Biochemist: The target is a VOC domain-containing protein, with this sequence: MSADATAHIRIARPSRNLRTVERFWVSGLGLDVLYRHEADGTPGQSSLLMVGWPGAHWHLELVHDPAAPLEPRPTVEDLLVIYLGEPVPDSLVEQLERHGGKRVPAHNPYWDTWGVTLRDPDGYLLVLSTRAWSNS

The starting minibinder is: SMSFKSAIRMRDAVQDLLQETPASDTELYAILEAANDALFEYIDNVEESDEEEEDATFEFVDPNGERRELRLRNQ

A model of the two together, with the target as the first chain:
């Protein structure tokens, strides 16, 4: 078995507009741009944006194909949850809202009890959880 | 001038419209993208406050150079 607990995770999603979604994840949440490629207009070529934290075992990849764009279609239970282990600062929520986020009620109220749910510019949900989590 | 809270709500409404507008409706989509860009720029430069007016209007220039106006009624 070649995959184990050290395997890197890529989460890939379509995006309507990479500049808009970058504001949310980078300027809003504080992730770094890890990789960027802009399509040059050649048919079949996609633009890519990869964001995350250097050294983490995961990153988010956002993809836009201007010739054949896929519409993002998340459900209310398609969540990316970041466990902060502390209260969510009001200033972080305000920063996310300034950069294209919208605070929304969670479908499962558990997430409102223990965090804040924000919709990104493509409609995908980020949960900032006040809880700590480990797989122990 | 439009308050920070109204600008955020108006930007959110434009983003909702973009999600509902097919990219094949190229003229409308481009107008909405121009509104989105203009609202982000406005939000970057407006002072944050808890002020909120009942009605907000916002003018921007669309891709054809035409002036457009958005209206939002806060409730």
């Amino acid at each position: 078995m070649s995959a184990d607990a050290t395997a890197h995770i890529r989460i890939a999603r379509p995006s309507r507009n990479l500049r808009t979604v970058e504001r949310f994840w980078v300027s809003g949440l504080g992730l770094d741009v890890l990789y960027r490629h802009e399509a040059d207009g050649t048919p079949g070529q996609s633009s890519l944006l990869m964001v995350g934290w250097p050294g983490a075992h995961w990153h988010l990849e956002l993809v836009h194909d201007p010739a054949a764009p896929l519409e993002p279609r998340p459900t209310v239970e398609d969540l990316l949850v970041i466990y902060l282990g502390e209260p969510v600062p009001d200033s972080l929520v305000e920063q996310l809202e300034r950069h294209g986020g919208k605070r929304v009620p969670a479908h499962n109220p558990y997430w409102d009890t223990w965090g804040v749910t924000l919709r990104d510019p493509d409609g995908y949900l980020l949960v900032l959880s006040t809880r700590a989590w480990s797989n122990s | 001038s439009m308050s920070f809270k109204s600008a955020i709500r108006m930007r959110d409404a434009v983003q909702d419209l973009l999600q509902e507008t097919p990219a094949s409706d190229t003229e409308l989509y481009a107008i909405l993208e121009a509104a989105n860009d203009a609202l982000f720029e406005y939000i970057d430069n407006v002072e944050e406050s808890d002020e909120e007016e009942e009605d907000a209007t916002f003018e921007f220039v669309d891709p054809n150079g035409e002036r457009r106006e958005l209206r939002l009624r806060n409730q």

Structural biologist: All the structures and binding changes here are computed predictions, not laboratory measurements.

Biochemist: True or false: the binder mutation Q15S weakens binding to the target.

Structural biologist: True, predicted binding becomes far weaker. Q15, on the binder's first helix, rests against target P121, and with serine there the binder can't be placed reliably. Serine may be too short to fill that space. The starting design remains the current lead.

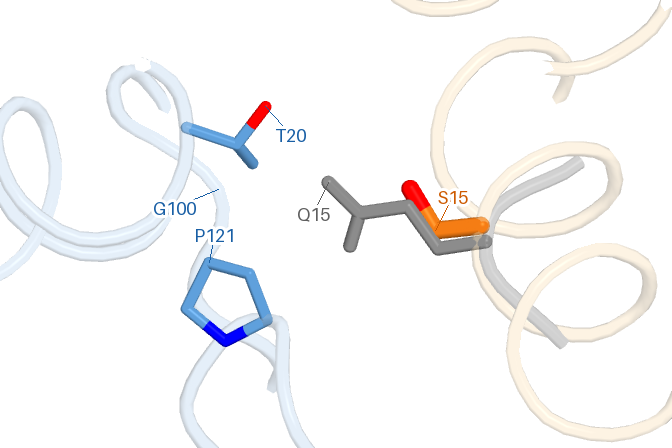
Q15S beside target T20, G100 and P121, with the old side chain in gray, the new one in orange and target residues in blue. Only one of the repeated predictions is pictured each time, with dashes for its possible hydrogen bonds; the text follows the consensus of the predictions, so the two can differ.

Biochemist: Does the F4D variant hold on to the target more tightly?

Structural biologist: Seemingly not; its modelled grip loosens greatly, so the mutation is dropped. F4, early in the binder's first helix, only grazes target R98, yet the variant has no dependable bound position. So slight a contact doesn't explain the loss. Replacing an aromatic ring with a charge might disturb the binder's own packing.

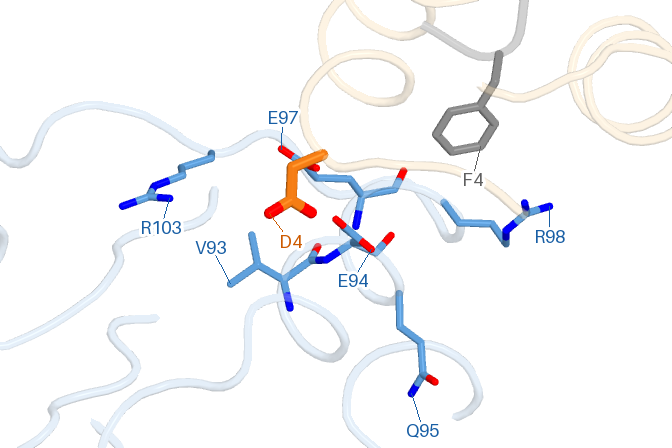
F4D laid onto the earlier design's pose, near target E94, E97 and R98.

Biochemist: What's the verdict on F40Y?

Structural biologist: Neutral. Predicted binding is about the same, and F40 stays. Either ring, on the binder's second helix, lies against target T20, R23, H99 and G100, so the patch seems to tolerate the added hydroxyl. Elsewhere, binder Q15 gains a hydrogen bond to the backbone of target G100, while binder N36 loses its bond to target T20.

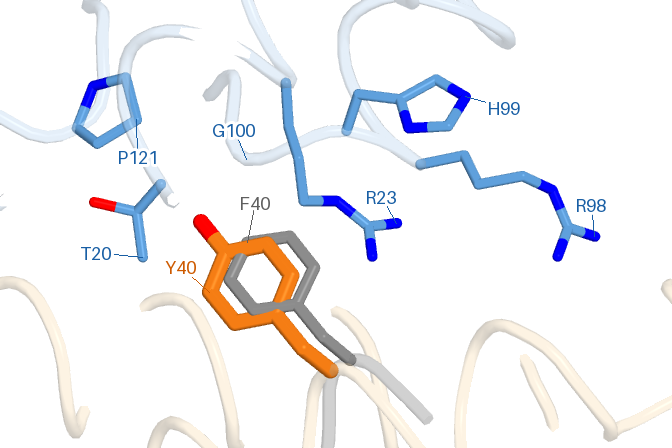
F40Y among target T20, R23, H99 and G100.

Biochemist: How does binding shift, if at all, with the R11G variant?

Structural biologist: It shifts sharply downward in the prediction. R11, on the binder's first helix, hydrogen-bonds to the backbone of target E97 and R98 and leans on target G100. Carbonyls near the end of a helix make good partners for arginine. Glycine removes the side chain and can destabilize the binder's helix too, and no convincing complex emerges.

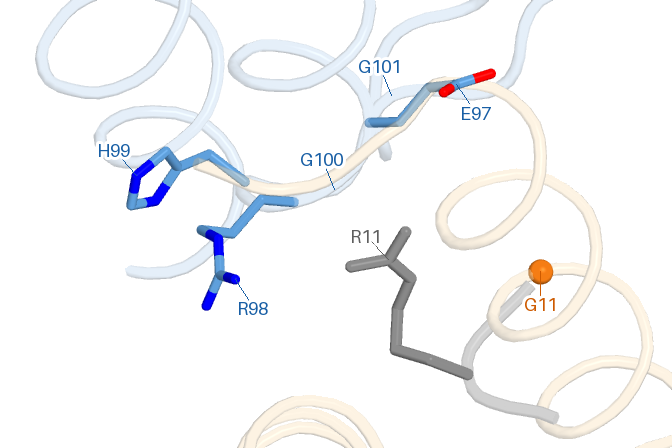
R11G superimposed on the earlier design's pose, with target E97, R98 and G100.

Biochemist: What's the effect of R11A on binding?

Structural biologist: Negative, and predicted to be strongly so. Again the binder's placement is uncertain. Alanine favors helices but fares badly just as glycine does, which suggests that the main loss is arginine's reach to the target backbone. The current lead keeps R11.

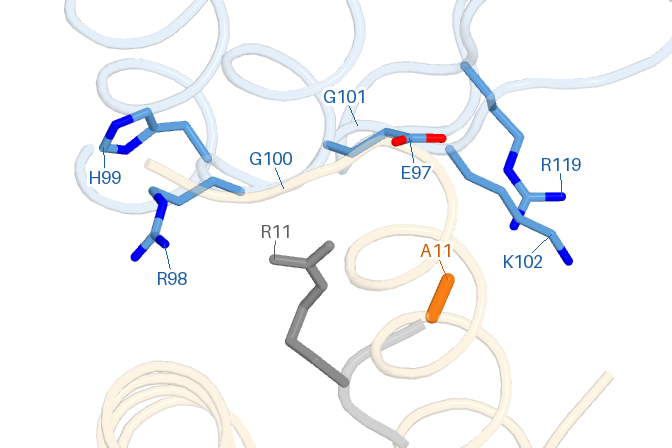
R11A laid onto the earlier design's pose, with target E97, R98, G100 and G101.

Biochemist: Is D12N an upgrade?

Structural biologist: Yes, a predicted upgrade, and this variant becomes the current lead. Position 12 is on the binder's first helix, and both aspartate and asparagine sit against target K102. The contacts don't explain the gain. You might expect an acid to be preferred beside a lysine, but the aspartate makes no salt bridge there, so its charge may contribute little.

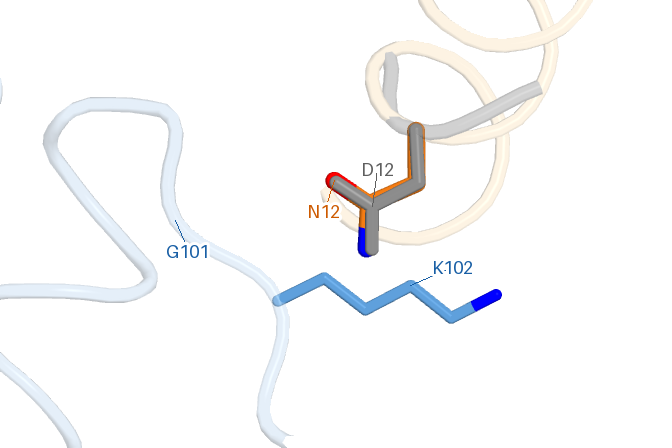
D12N next to target G101 and K102.

Biochemist: True or false: Y29Q makes this a weaker binder.

Structural biologist: False; its computed binding barely moves. Y29, on the binder's second helix, brushes target R16, and glutamine brushes target E71 instead, so the position looks peripheral. Binder D16 gains a salt bridge to target K102, binder A23 meets target E71, and binder E48 is no longer near the like charge of target E94. None of that adds up to a gain, and Y29 stays.

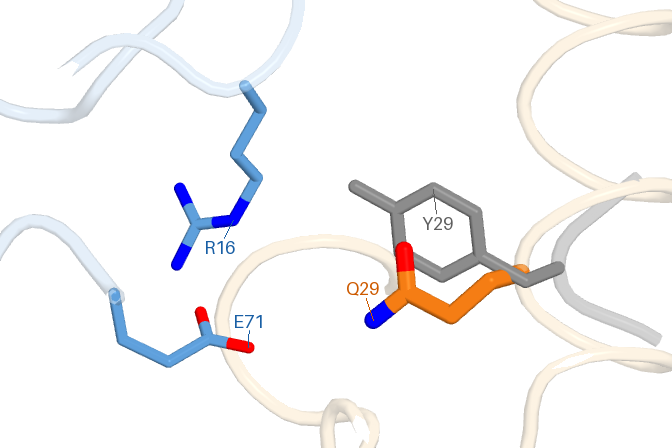
Y29Q with target R16 and E71.

Biochemist: Does the E33L variant grip the target more tightly?

Structural biologist: Seemingly not; its predicted grip loosens, so E33 is retained. In the current lead, this second-helix glutamate lightly touches target R16 and N17, whereas leucine settles against that arginine. New polar contacts appear, including binder Y29 to target R16. But binder Q19 leaves target R16, binder N36 loses its hydrogen bond to target T20, and binder F40 loses target H99. A polar side chain may suit this polar edge better.

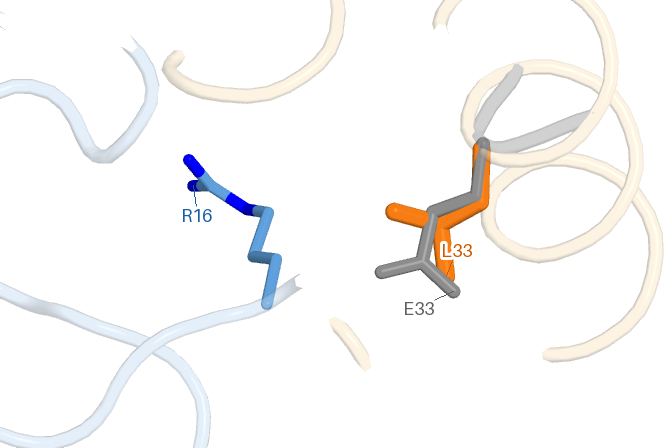
E33L near target R16, with the old binder laid onto the new pose.

Biochemist: What's the verdict on R11K together with N12L?

Structural biologist: Unfavorable, with far weaker predicted binding, and neither is kept. Binder R11 bonds to the backbone of target E97 and R98, and binder N12 lies against target K102; the variant finds no trustworthy arrangement. Lysine keeps the charge but lacks arginine's broad hydrogen-bonding tip, which would fit the other results at position 11. Still, leucine could share the blame.

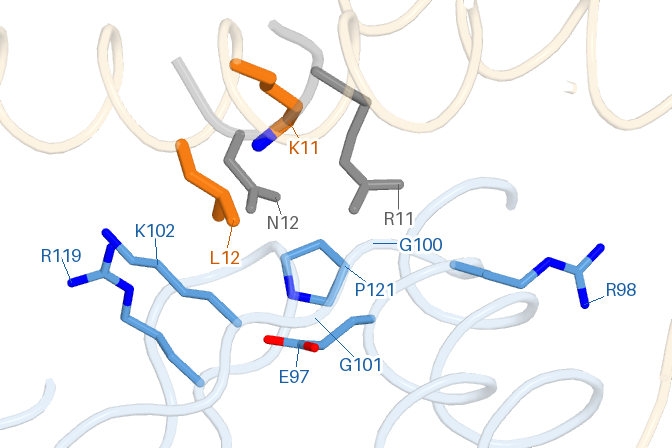
R11K and N12L with target E97, R98, G100 and K102.

Biochemist: Can you tell me how binding shifts, if at all, with Q19L?

Structural biologist: It shifts upward in the model, so Q19L joins D12N in the current lead. Q19, late in the binder's first helix, lies against target R16, while leucine nestles against target R119, D122 and G123. The carbon portions of those side chains and the exposed glycine probably offer a seat for a nonpolar group. Binder I8 also meets target E97, binder D16 pairs with target K102, and the backbone of binder L18 hydrogen-bonds to target R16. Binder N36 gives up its bond to target T20.

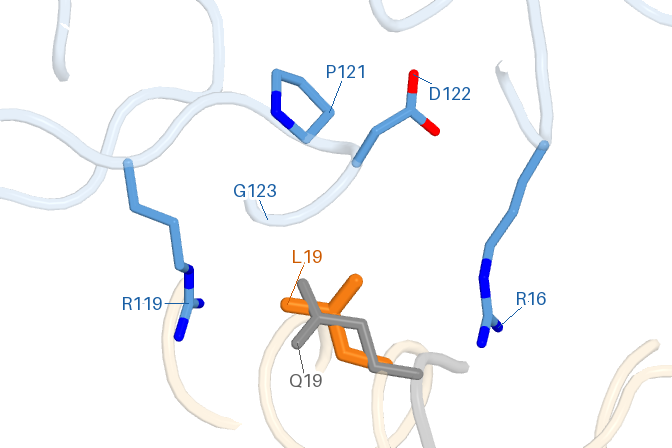
Q19L among target R16, R119, D122 and G123.

Biochemist: What does F40V do to binding?

Structural biologist: Negative, by prediction, so F40 stays. The binder's phenylalanine spans target T20, R23, H99 and G100, but valine reaches only the arginine. The binder shifts, and new hydrogen bonds from its R11 and Q15 don't make up the difference. Since tyrosine is tolerated, this patch probably needs the breadth of an aromatic ring.

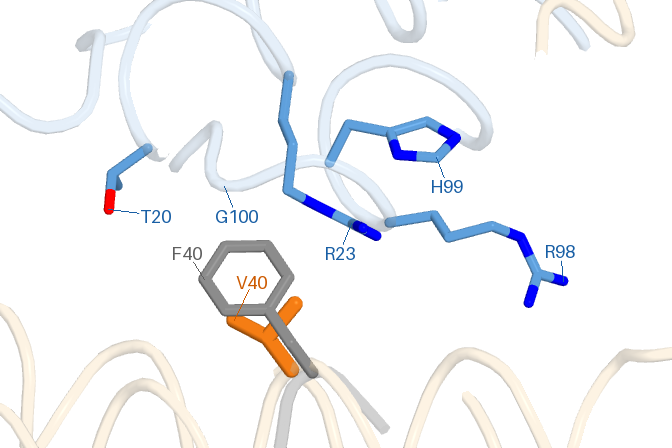
F40V with target T20, R23, H99 and G100.

Biochemist: Is Q15R an upgrade?

Structural biologist: No, a large predicted downgrade, and it is set aside. Binder Q15 sits lightly among target T20, G100, R119 and P121, and with arginine the model can't settle on a complex. Arginine may be too long for the space, and it would bring a positive charge near target R119. Serine's result suggests that going smaller is no answer either.

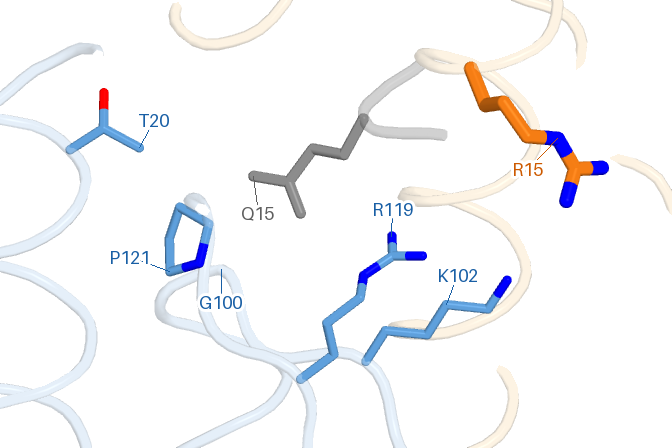
Q15R placed on the earlier design's pose, among target T20, G100, R119 and P121.

Biochemist: True or false: E48K weakens binding.

Structural biologist: True, binding is expected to weaken, so E48 remains. This binder loop residue lies against target R98 and forms a salt bridge with it, though it is also near the like-charged target E94. Lysine removes that repulsion but finds no lasting partner. The binder shifts, with its R11 and Q15 gaining hydrogen bonds to the target backbone. The salt bridge apparently outweighs the nearby repulsion.

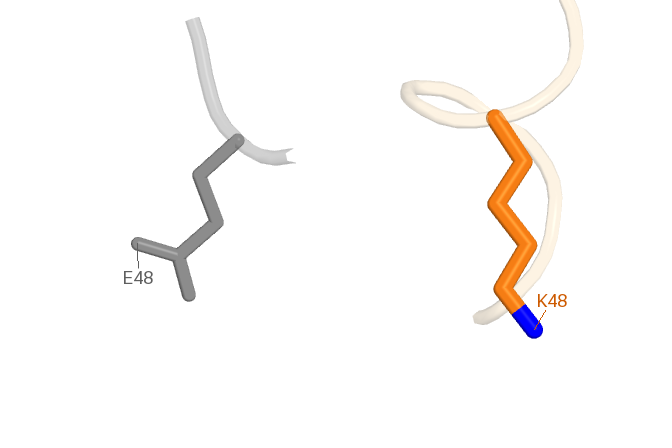
E48K with the old binder laid onto the new pose and no target residue close enough to be drawn.

Biochemist: Does the variant with E33Q and N36L hold on more tightly?

Structural biologist: Seemingly not; its modelled grip stays similar, and neither mutation is carried forward. Both are on the binder's second helix. E33 skims target N17, and glutamine skims target R19 and T20 as well, while either residue at binder position 36 just reaches target T20. Binder Q15 and A23 gain contacts as binder I8 and I43 lose packing. In this pairing, at least, position 33 seems not to need its charge.

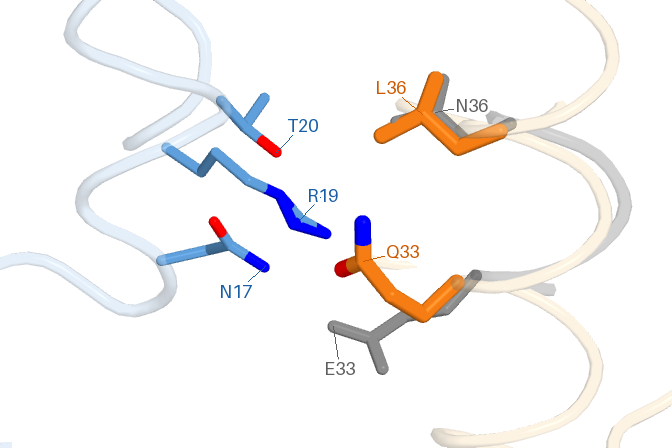
E33Q and N36L near target N17, R19 and T20.

Biochemist: What's the verdict on D44Y?

Structural biologist: Unfavorable, with much weaker computed binding, so D44 stays. This aspartate on the binder's second helix forms a salt bridge with target R23. Tyrosine removes the charge and adds bulk, and the bound position becomes unclear. Either change could be responsible.

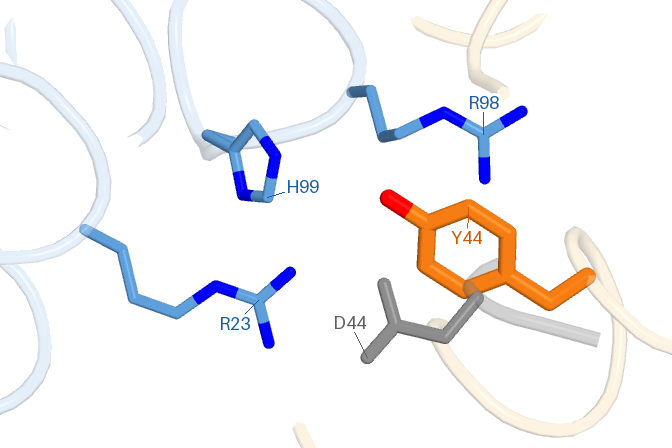
D44Y overlaid on the earlier design's pose, with target R23, R98 and H99.

Biochemist: How does binding shift, if at all, with P22N and A23Q together?

Structural biologist: Predicted binding shifts upward, and both enter the current lead. They lie in the loop after the binder's first helix. P22 has no consistent target contact, and asparagine only grazes target E71. Binder A23 also just grazes that glutamate, but glutamine fits against target R16, P69 and E71. It hydrogen-bonds to the backbone of target L70, and to target E71 through both its side chain and its backbone. Binder F4 meanwhile loses its packing against target R98. The long, polar glutamine looks well suited to this target loop, but neither mutation appears alone, so the credit belongs to the pair.

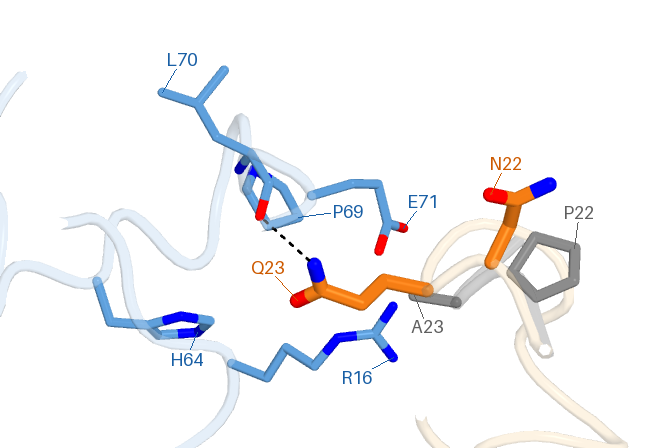
P22N and A23Q beside target R16, P69, L70 and E71.

Biochemist: What's the effect of Q15I on binding?

Structural biologist: Negative, with a large predicted loss, so Q15 stays. The glutamine touches target T20, G100, R119 and P121 only lightly, yet isoleucine leaves the binder without a credible placement. Small, charged and branched nonpolar replacements all fare badly, which suggests that the site needs glutamine's particular length and neutral polarity.

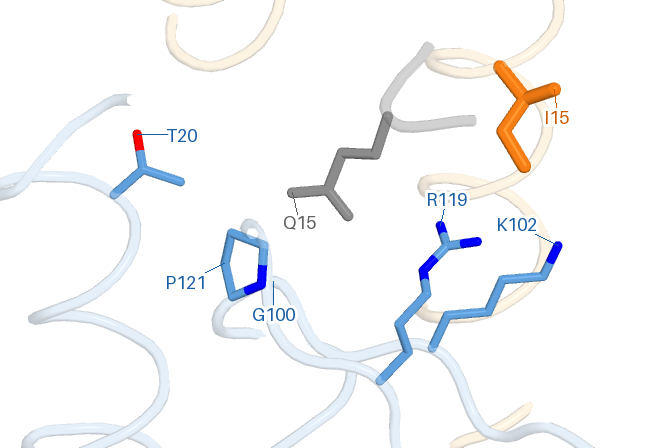
Q15I laid onto the earlier design's pose, among target T20, G100, R119 and P121.

Biochemist: Which design is best overall?

Structural biologist: The one carrying D12N, Q19L, P22N and A23Q. It is predicted to bind far better than the starting design, and its interface is modelled with confidence.

Its sequence is: SMSFKSAIRMRNAVQDLLLETNQSDTELYAILEAANDALFEYIDNVEESDEEEEDATFEFVDPNGERRELRLRNQ

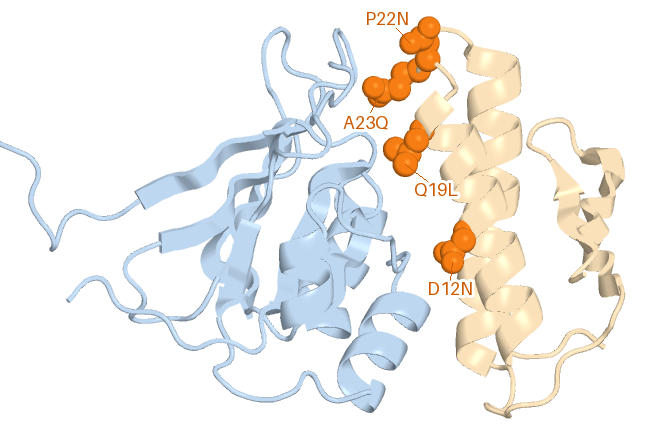
The whole final complex, with the target in pale blue, the binder in pale orange and side chains that differ from the start as orange spheres.

Biochemist: So what does this target want from a binder?

Structural biologist: On the binder's first helix, the predictions favor arginine at 11 for the backbone of target E97 and R98, asparagine over aspartate at 12, and glutamine at 15. They also favor leucine at 19, against target R119, D122 and G123. In the following loop they prefer asparagine at 22 with glutamine at 23, which reaches target P69, L70 and E71. On the second helix they favor an aromatic ring at 40, covering target T20, R23, H99 and G100.

Acids appear to suit the target's basic residues: binder D44 pairs with target R23, and binder E48 with target R98. In the final model, binder D16 also pairs with target K102 and R119, and binder D37 with target R19, though no variant tests those positions.

The predictions argue against shortening the binder's R11, replacing its Q15, shrinking its ring at 40, or trading its acids at 44 and 48 for bulk or positive charge. They also disfavor aspartate at 4 and leucine at 33. A light contact doesn't make a position free to change: binder Y29 tolerates glutamine, but the replacements at binder F4 and Q15 all bring large predicted losses.